A loop phenylalanine, set beside a glutamate and an isoleucine, is the most distinctive residue of this site on ThiamineS from Methanococcus, the target of a 94-residue minibinder.

Target sequence: MDLTIKFFAKCREDFGEGLKISIDLNEVSVLELIEILEKDYNLQLKEDFENGRIIVSKDFEIVSSNDIINKNSEIGIYPPVSGG

Starting binder: EVEVELSDEKNGISLKLIGNTVTLKLAGNEFEVTLPEDDDDEYLIFASDQPGVNKPELIEKYRQKVVIENEKGKLLVTESKGRVYALLEIKERQ

This is the structural model for those sequences.
Amino acid sequence: MDLTIKFFAKCREDFGEGLKISIDLNEVSVLELIEILEKDYNLQLKEDFENGRIIVSKDFEIVSSNDIINKNSEIGIYPPVSGG
Amino acid sequence: EVEVELSDEKNGISLKLIGNTVTLKLAGNEFEVTLPEDDDDEYLIFASDQPGVNKPELIEKYRQKVVIENEKGKLLVTESKGRVYALLEIKERQ
């Protein structure tokens, strides 16, 4: 499945505007996606995600670790509110 | 010069964007957020772990998500894993 990853606010400065990725899986959890982004794309997201310092959306809905991504989706990654 | 104005009086939500300044009302609480000067059209403008926020009241009120949308913007307010978030989409930025 194909995912469009967008970074916002200070995450854009750290990681760029975004990327499109293809995952050779029919579904992944949000946590698994974060791990793929960190391991395979060198995006250091996992610690911040696990500690609530970044927030993830899927198609304009807030999602958390165990939520499932099972179709081509737009994924938003946002920093802490106090940072922007 | 109001660029986005959204409201849902039943759910106690209002938002006004003027320039880069968002004024957000949630359940009788008012917050002001300055958006960065960039080309983005989506912003996470609120999370309920800020000091002085009555988190249990917000969690209960927004356990069911609220989506407010017009031709200028879209606002999502929802609880997720014990925190309330507000996500703003700006549909036309001039």

All structures and outcomes described here were computed, and none was measured experimentally. Every mutation was made in the binder and compared with the reference, the best design up to that point.

## Design 1: Glu89Ile

Glu89Ile was predicted to make the binder hold the target less tightly, and the starting design remained the reference. Glu89, on binder strand 8, had lain against the loop phenylalanine, target Phe60. Isoleucine might seem a natural partner for an aromatic ring, but the variant could not be placed reliably on the target, so the cause remained unclear.

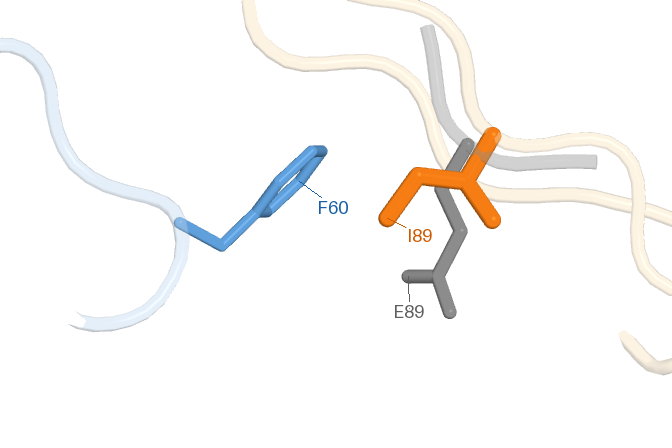
Glu89Ile beside target Phe60, with the old side chain in gray, the new one in orange and the target in blue. Dashes in these pictures mark polar contacts in a single prediction; only those that persist from model to model count as bonds in the text.

## Design 2: Gln50Val

With Gln50Val in place, the binder outperformed the reference in the predictions and replaced it. Neither residue at this loop position made a stable contact with the target. Elsewhere, binder Phe46 gained packing against target Ile55 and Pro80, while binder Asp40 stopped packing against target Arg12 but kept their salt bridge. The benefit was probably indirect, perhaps through a shift in how the binder sat.

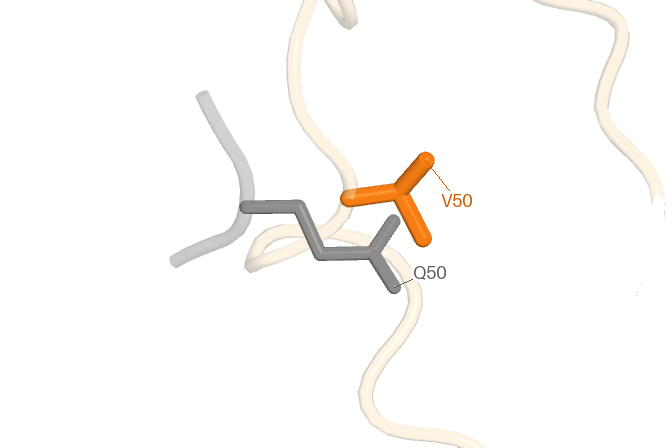
Gln50Val, with the old binder superposed on the new pose and no target residue near enough to be drawn.

## Design 3: Asp40Tyr and Lys81Asn

Asp40Tyr with Lys81Asn gave a loss of predicted affinity and was not retained. Binder loop residue Asp40 had touched target Phe8, hydrogen-bonded to the backbone of target Ala9 and formed a salt bridge with target Arg12. Tyrosine merely rested against Ala9 and Arg12. In another binder loop, Asn81 only grazed target Ser64, against which lysine had packed. Losing the aspartate's polar bonds was a plausible cause, although the mutations were not tested separately.

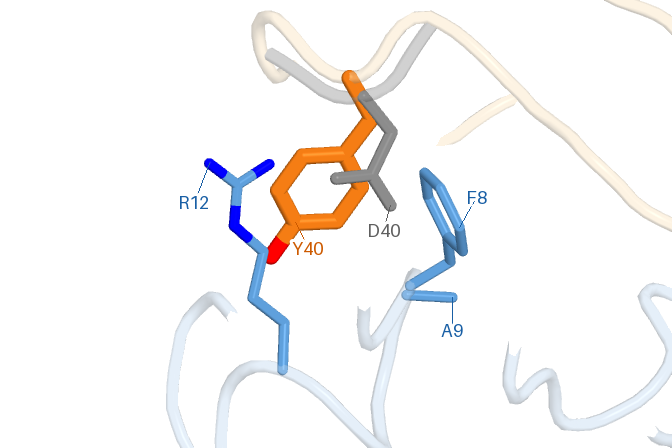
Asp40Tyr with target Phe8, Ala9 and Arg12.

## Design 4: Leu87Ile and Glu89Phe

Applied to the reference, Leu87Ile and Glu89Phe strongly disfavored modelled binding and were discarded. Both original strand 8 residues had contacted target Phe60, and binder Leu87 had also met target Tyr78. The variant had no dependable binding geometry. Altered branching and an added ring may have fitted this aromatic patch poorly, but neither could be singled out.

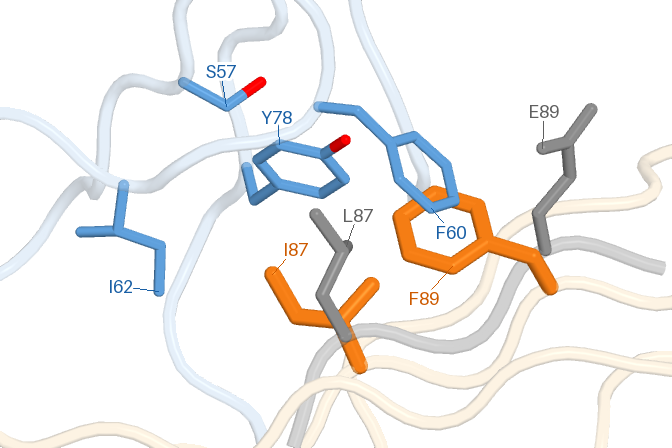
Leu87Ile and Glu89Phe with target Ser57, Phe60, Ile62 and Tyr78.

## Design 5: Leu76Phe and Arg83Ser

In the variant carrying Leu76Phe and Arg83Ser, predicted recognition of the target was poorer, and the reference stood. On binder strand 7, Phe76 kept leucine's contacts with target Phe60 and Glu61 and also reached Ile62. On strand 8, Ser83 lost arginine's hydrogen bond to the backbone of target Gly52. Binder Glu42 and Leu44 gained packing, whereas binder Phe46 left target Ile55. The added contacts apparently did not offset the lost ones or the cost of fitting a larger ring.

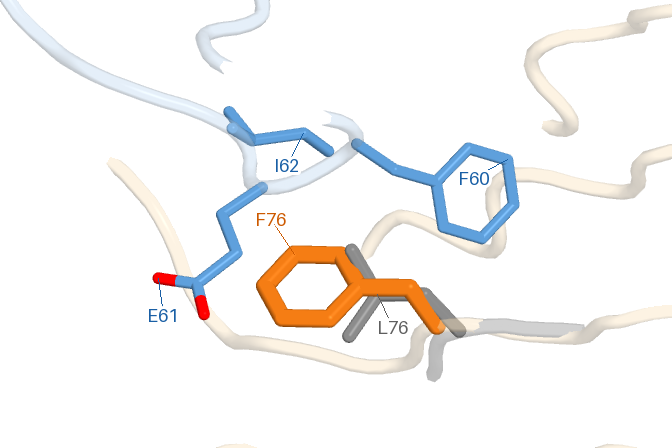
Leu76Phe with target Phe60, Glu61 and Ile62.

## Design 6: Glu42Val

Glu42Val loosened the binder's predicted hold and was not kept. Glu42, on binder strand 5, had lain against target Phe8 and hydrogen-bonded to target Tyr78. Valine touched both rings, but its side chain cannot form a hydrogen bond, suggesting that nonpolar contact was an inadequate substitute.

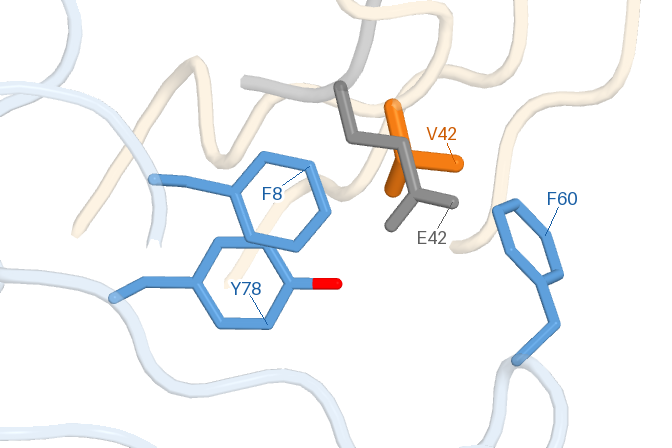
Glu42Val with target Phe8, Phe60 and Tyr78.

## Design 7: Glu42Gln

With Glu42Gln in place, the binder roughly matched the reference in computed binding and did not replace it. Glutamine preserved the contact with target Phe8 and the hydrogen bond to target Tyr78, and also touched target Phe60. Together with the valine result, this suggested that hydrogen bonding mattered more here than negative charge.

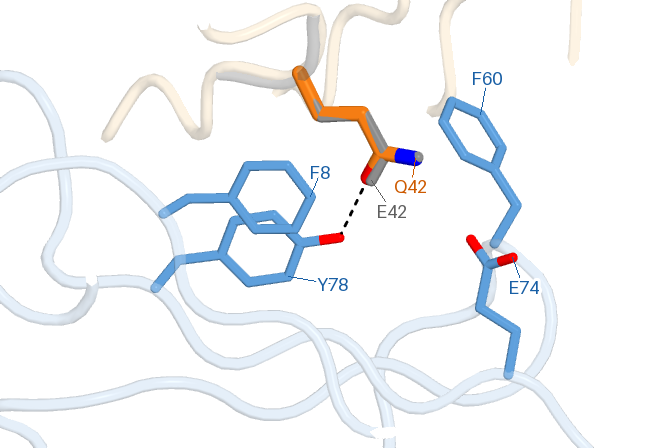
Glu42Gln with target Phe8, Phe60, Glu74 and Tyr78.

## Design 8: Leu87Pro

Leu87Pro led to a large loss of predicted affinity and was rejected. Leucine had packed against target Phe60 and Tyr78, whereas the proline variant yielded no trustworthy model of the complex. Proline lacks both leucine's reach and a backbone amide hydrogen, so it may have removed this packing and distorted binder strand 8.

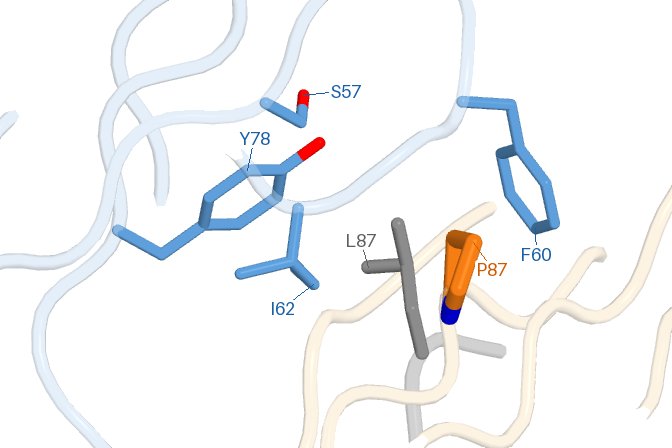
Leu87Pro, superposed on the earlier design's pose, with target Ser57, Phe60, Ile62 and Tyr78.

## Design 9: Phe46Gln

Applied to the reference, Phe46Gln strongly favored predicted binding and was carried forward with Gln50Val. Phenylalanine, on binder strand 5, had rested against target Ile55 and Pro80. Gln46 instead formed a backbone-to-backbone hydrogen bond with Val81 in the target's C-terminal tail. Binder Leu44 gained contact with target Ile62 and Pro80, and binder Val33 with target Gly83. Because the new bond involved only main-chain atoms, removing the bulky ring may have let the tail settle alongside the strand.

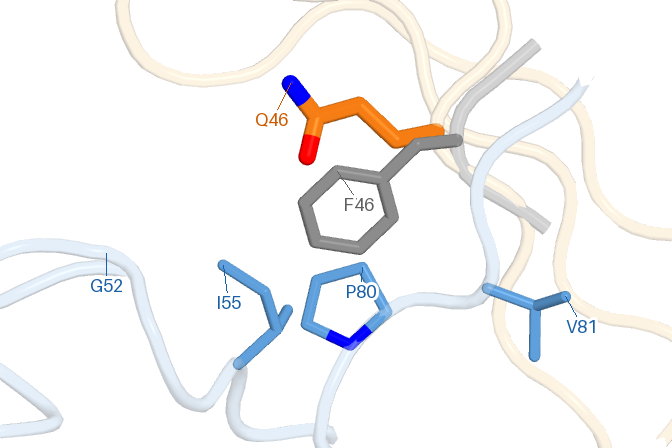
Phe46Gln with target Gly52, Ile55, Pro80 and Val81.

## Design 10: Leu24Tyr

In the Leu24Tyr variant, modelled recognition was about equal to that of the reference, which was retained. Neither side chain at this strand 3 position engaged the target consistently. A salt bridge between binder Asp39 and target Arg12 disappeared without evident cost, suggesting that it contributed little.

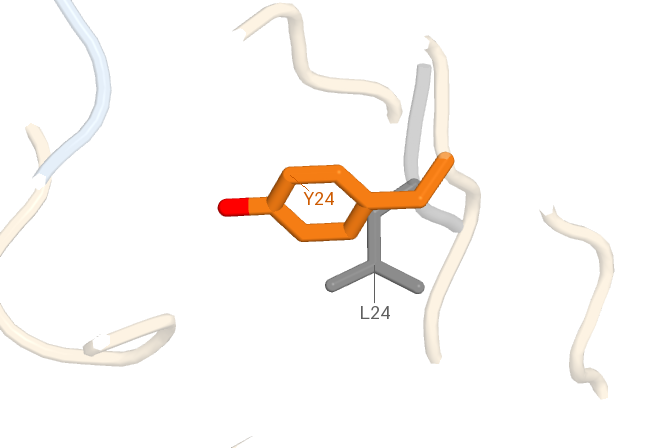
Leu24Tyr, with no target residue close enough to be shown.

## Design 11: Lys65Asn and Lys74Leu

Together, Lys65Asn and Lys74Leu were predicted to make binding much weaker, and both were dropped. Binder loop residue Lys65 had formed a salt bridge with target Glu61, which the shorter, neutral asparagine scarcely reached. On strand 7, Leu74 contacted target Phe60 as lysine had. Binder Leu76 lost contact with target Glu61 and Ile62, although binder Val33 and Glu42 gained packing elsewhere. The broken salt bridge was a likely contributor, but its effect was not isolated.

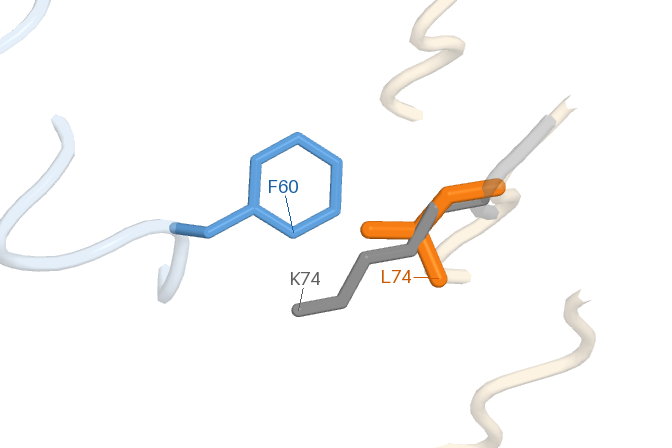
Lys74Leu with target Phe60.

## Design 12: Asp40Val

With Asp40Val in place, the binder fell short of the reference in the predictions, so aspartate stayed. Valine lay against target Phe8 and Arg12 but lost the salt bridge to that arginine and the hydrogen bond to the backbone of target Ala9. This single mutation supported the inference from the tyrosine variant that packing could not replace these polar bonds.

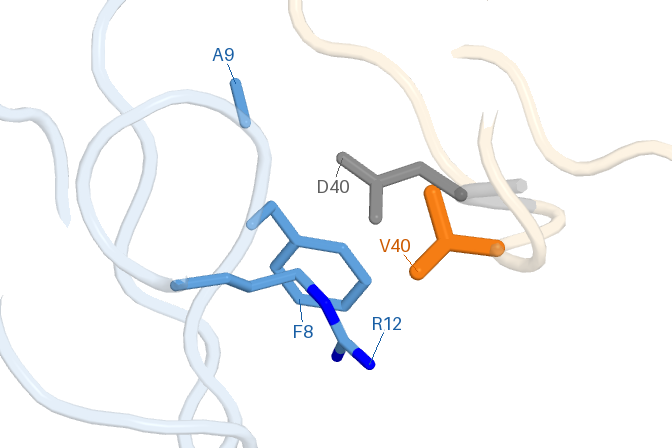
Asp40Val with target Phe8, Ala9 and Arg12.

## Design 13: Gln46Asp and Leu58Val

Gln46Asp with Leu58Val gave a gain in predicted affinity and became the reference. Asp46 kept the main-chain hydrogen bond to target Val81 and added another to target Gly83. Binder Phe31 replaced Val33 against that glycine, and binder Asp39 lost its salt bridge to target Arg12. Position 58, in binder helix 1, had no persistent target contact before or after. Extended pairing with the tail was the more direct explanation, though a contribution from Val58 could not be excluded.

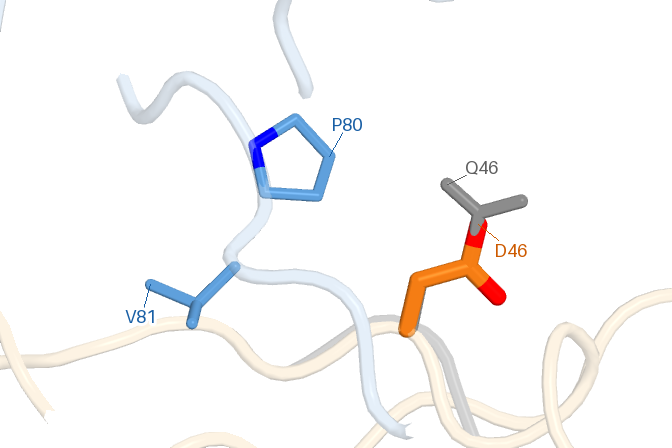
Gln46Asp with target Pro80 and Val81.

## Design 14: Val50Pro

Introduced into the reference, Val50Pro strongly disfavored computed binding and was discarded. By this stage binder Val50 rested against target Gly83, whereas proline made no lasting contact. That glycine also lost its packing with binder Phe31 and its backbone bond to binder Asp46. Proline may have reshaped the binder loop and released the end of the tail, outweighing a new contact between binder Tyr85 and target Pro80.

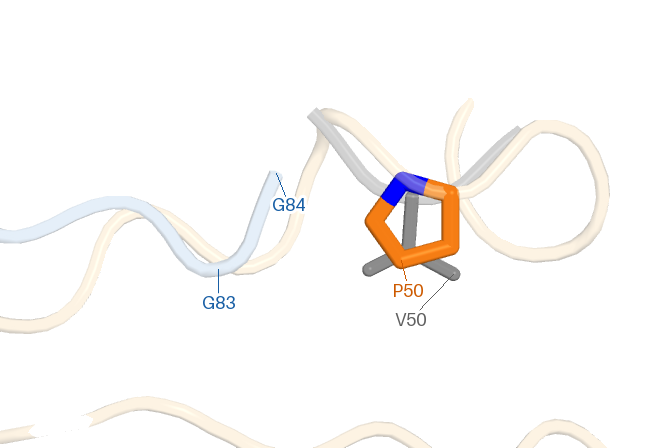
Val50Pro with target Gly83 and Gly84.

## Design 15: Asp46Asn and Ser80Leu

In the variant combining Asp46Asn and Ser80Leu, predicted recognition was poorer than in the reference, and neither was kept. Asn46 retained the backbone bonds to target Val81 and Gly83. On binder strand 7, Ser80 had only brushed target Ile62; leucine packed against it and target Ile55, while binder Tyr85 lost contact with Ile62. Leucine may have displaced the tyrosine, or the charge at position 46 may have mattered, but the contacts did not settle which.

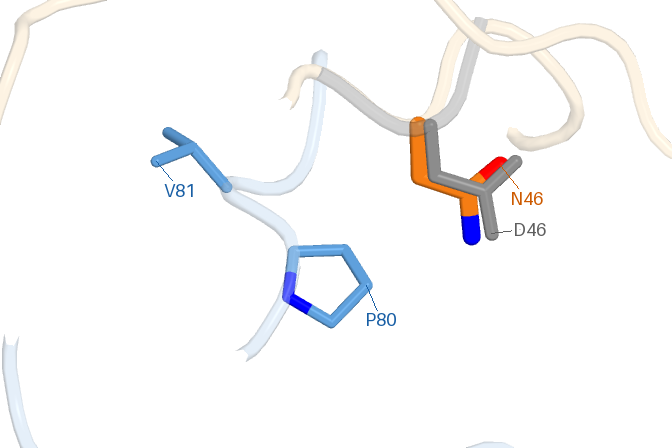
Asp46Asn with target Pro80 and Val81.

## Design 16: Glu42Trp

Glu42Trp made the predicted association much weaker and was rejected. Tryptophan removed a negative charge near target Glu74 and spread across target Phe8, Phe60, Glu74 and Tyr78, but lost the hydrogen bond to Tyr78. As with valine, that loss probably mattered, and the large indole may have added crowding.

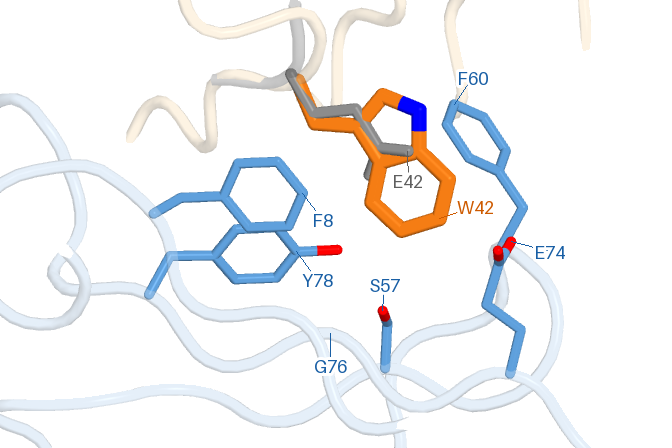
Glu42Trp with target Phe8, Ser57, Phe60, Glu74, Gly76 and Tyr78.

## Design 17: Glu42Leu and Asp46Phe

With Glu42Leu and Asp46Phe in place, modelled binding fell far below that of the reference, which stood. Leu42 touched target Phe8 and Phe60 but made no hydrogen bond to target Tyr78. Phe46 kept the backbone bond to target Val81 and lost that to target Gly83, although binder Asp49 now bonded to this glycine. Binder Val33 also gained contact with target Ser82, and binder Leu76 left target Glu61. Earlier results at both positions suggested that either mutation could have contributed.

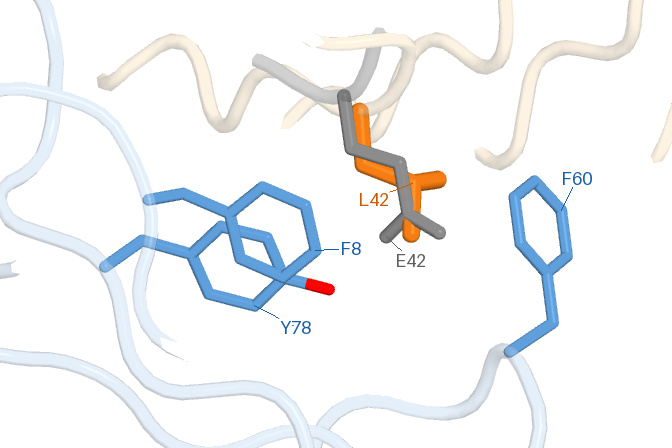
Glu42Leu with target Phe8, Phe60 and Tyr78.

## Final design and interface preferences

Design 13 was the best overall, with a confidently modelled interface and far better predicted binding than the start. It carried Gln50Val, Leu58Val and Phe46Asp, the last reached by way of glutamine.

Final binder: EVEVELSDEKNGISLKLIGNTVTLKLAGNEFEVTLPEDDDDEYLIDASDVPGVNKPEVIEKYRQKVVIENEKGKLLVTESKGRVYALLEIKERQ

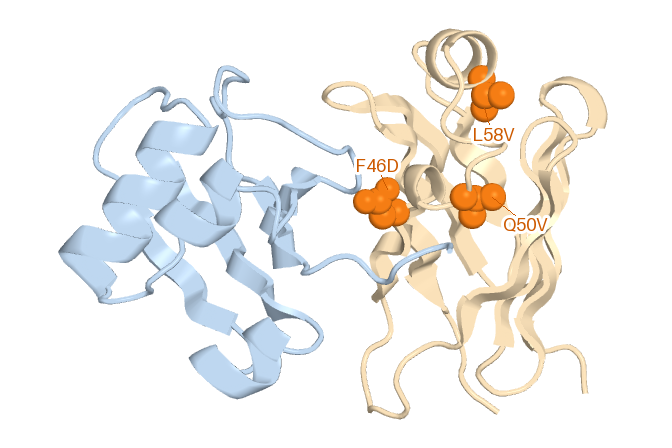
The final complex, with the target in pale blue, the binder in pale orange and side chains that differ from the start as orange spheres.

The predictions favored a binder that covered target Ile55, Phe60, Ile62 and Tyr78 with its own Leu44, Leu76, Tyr85 and Leu87, while binder Lys74 and Glu89 also lay against Phe60. Around this patch they favored specific polar partners: aspartate at binder position 40 for target Ala9 and Arg12, glutamate or glutamine at 42 for target Tyr78, and probably lysine at 65 for target Glu61. The target's tail was best held by backbone pairing with binder positions 44 and 46, with a polar residue at 46 (aspartate in the best design) and valine at 50.

The predictions disfavored proline at binder positions 50 and 87, phenylalanine at 46, isoleucine at 89, and any tested exchange of the polar bonds at 40 or 42 for nonpolar packing.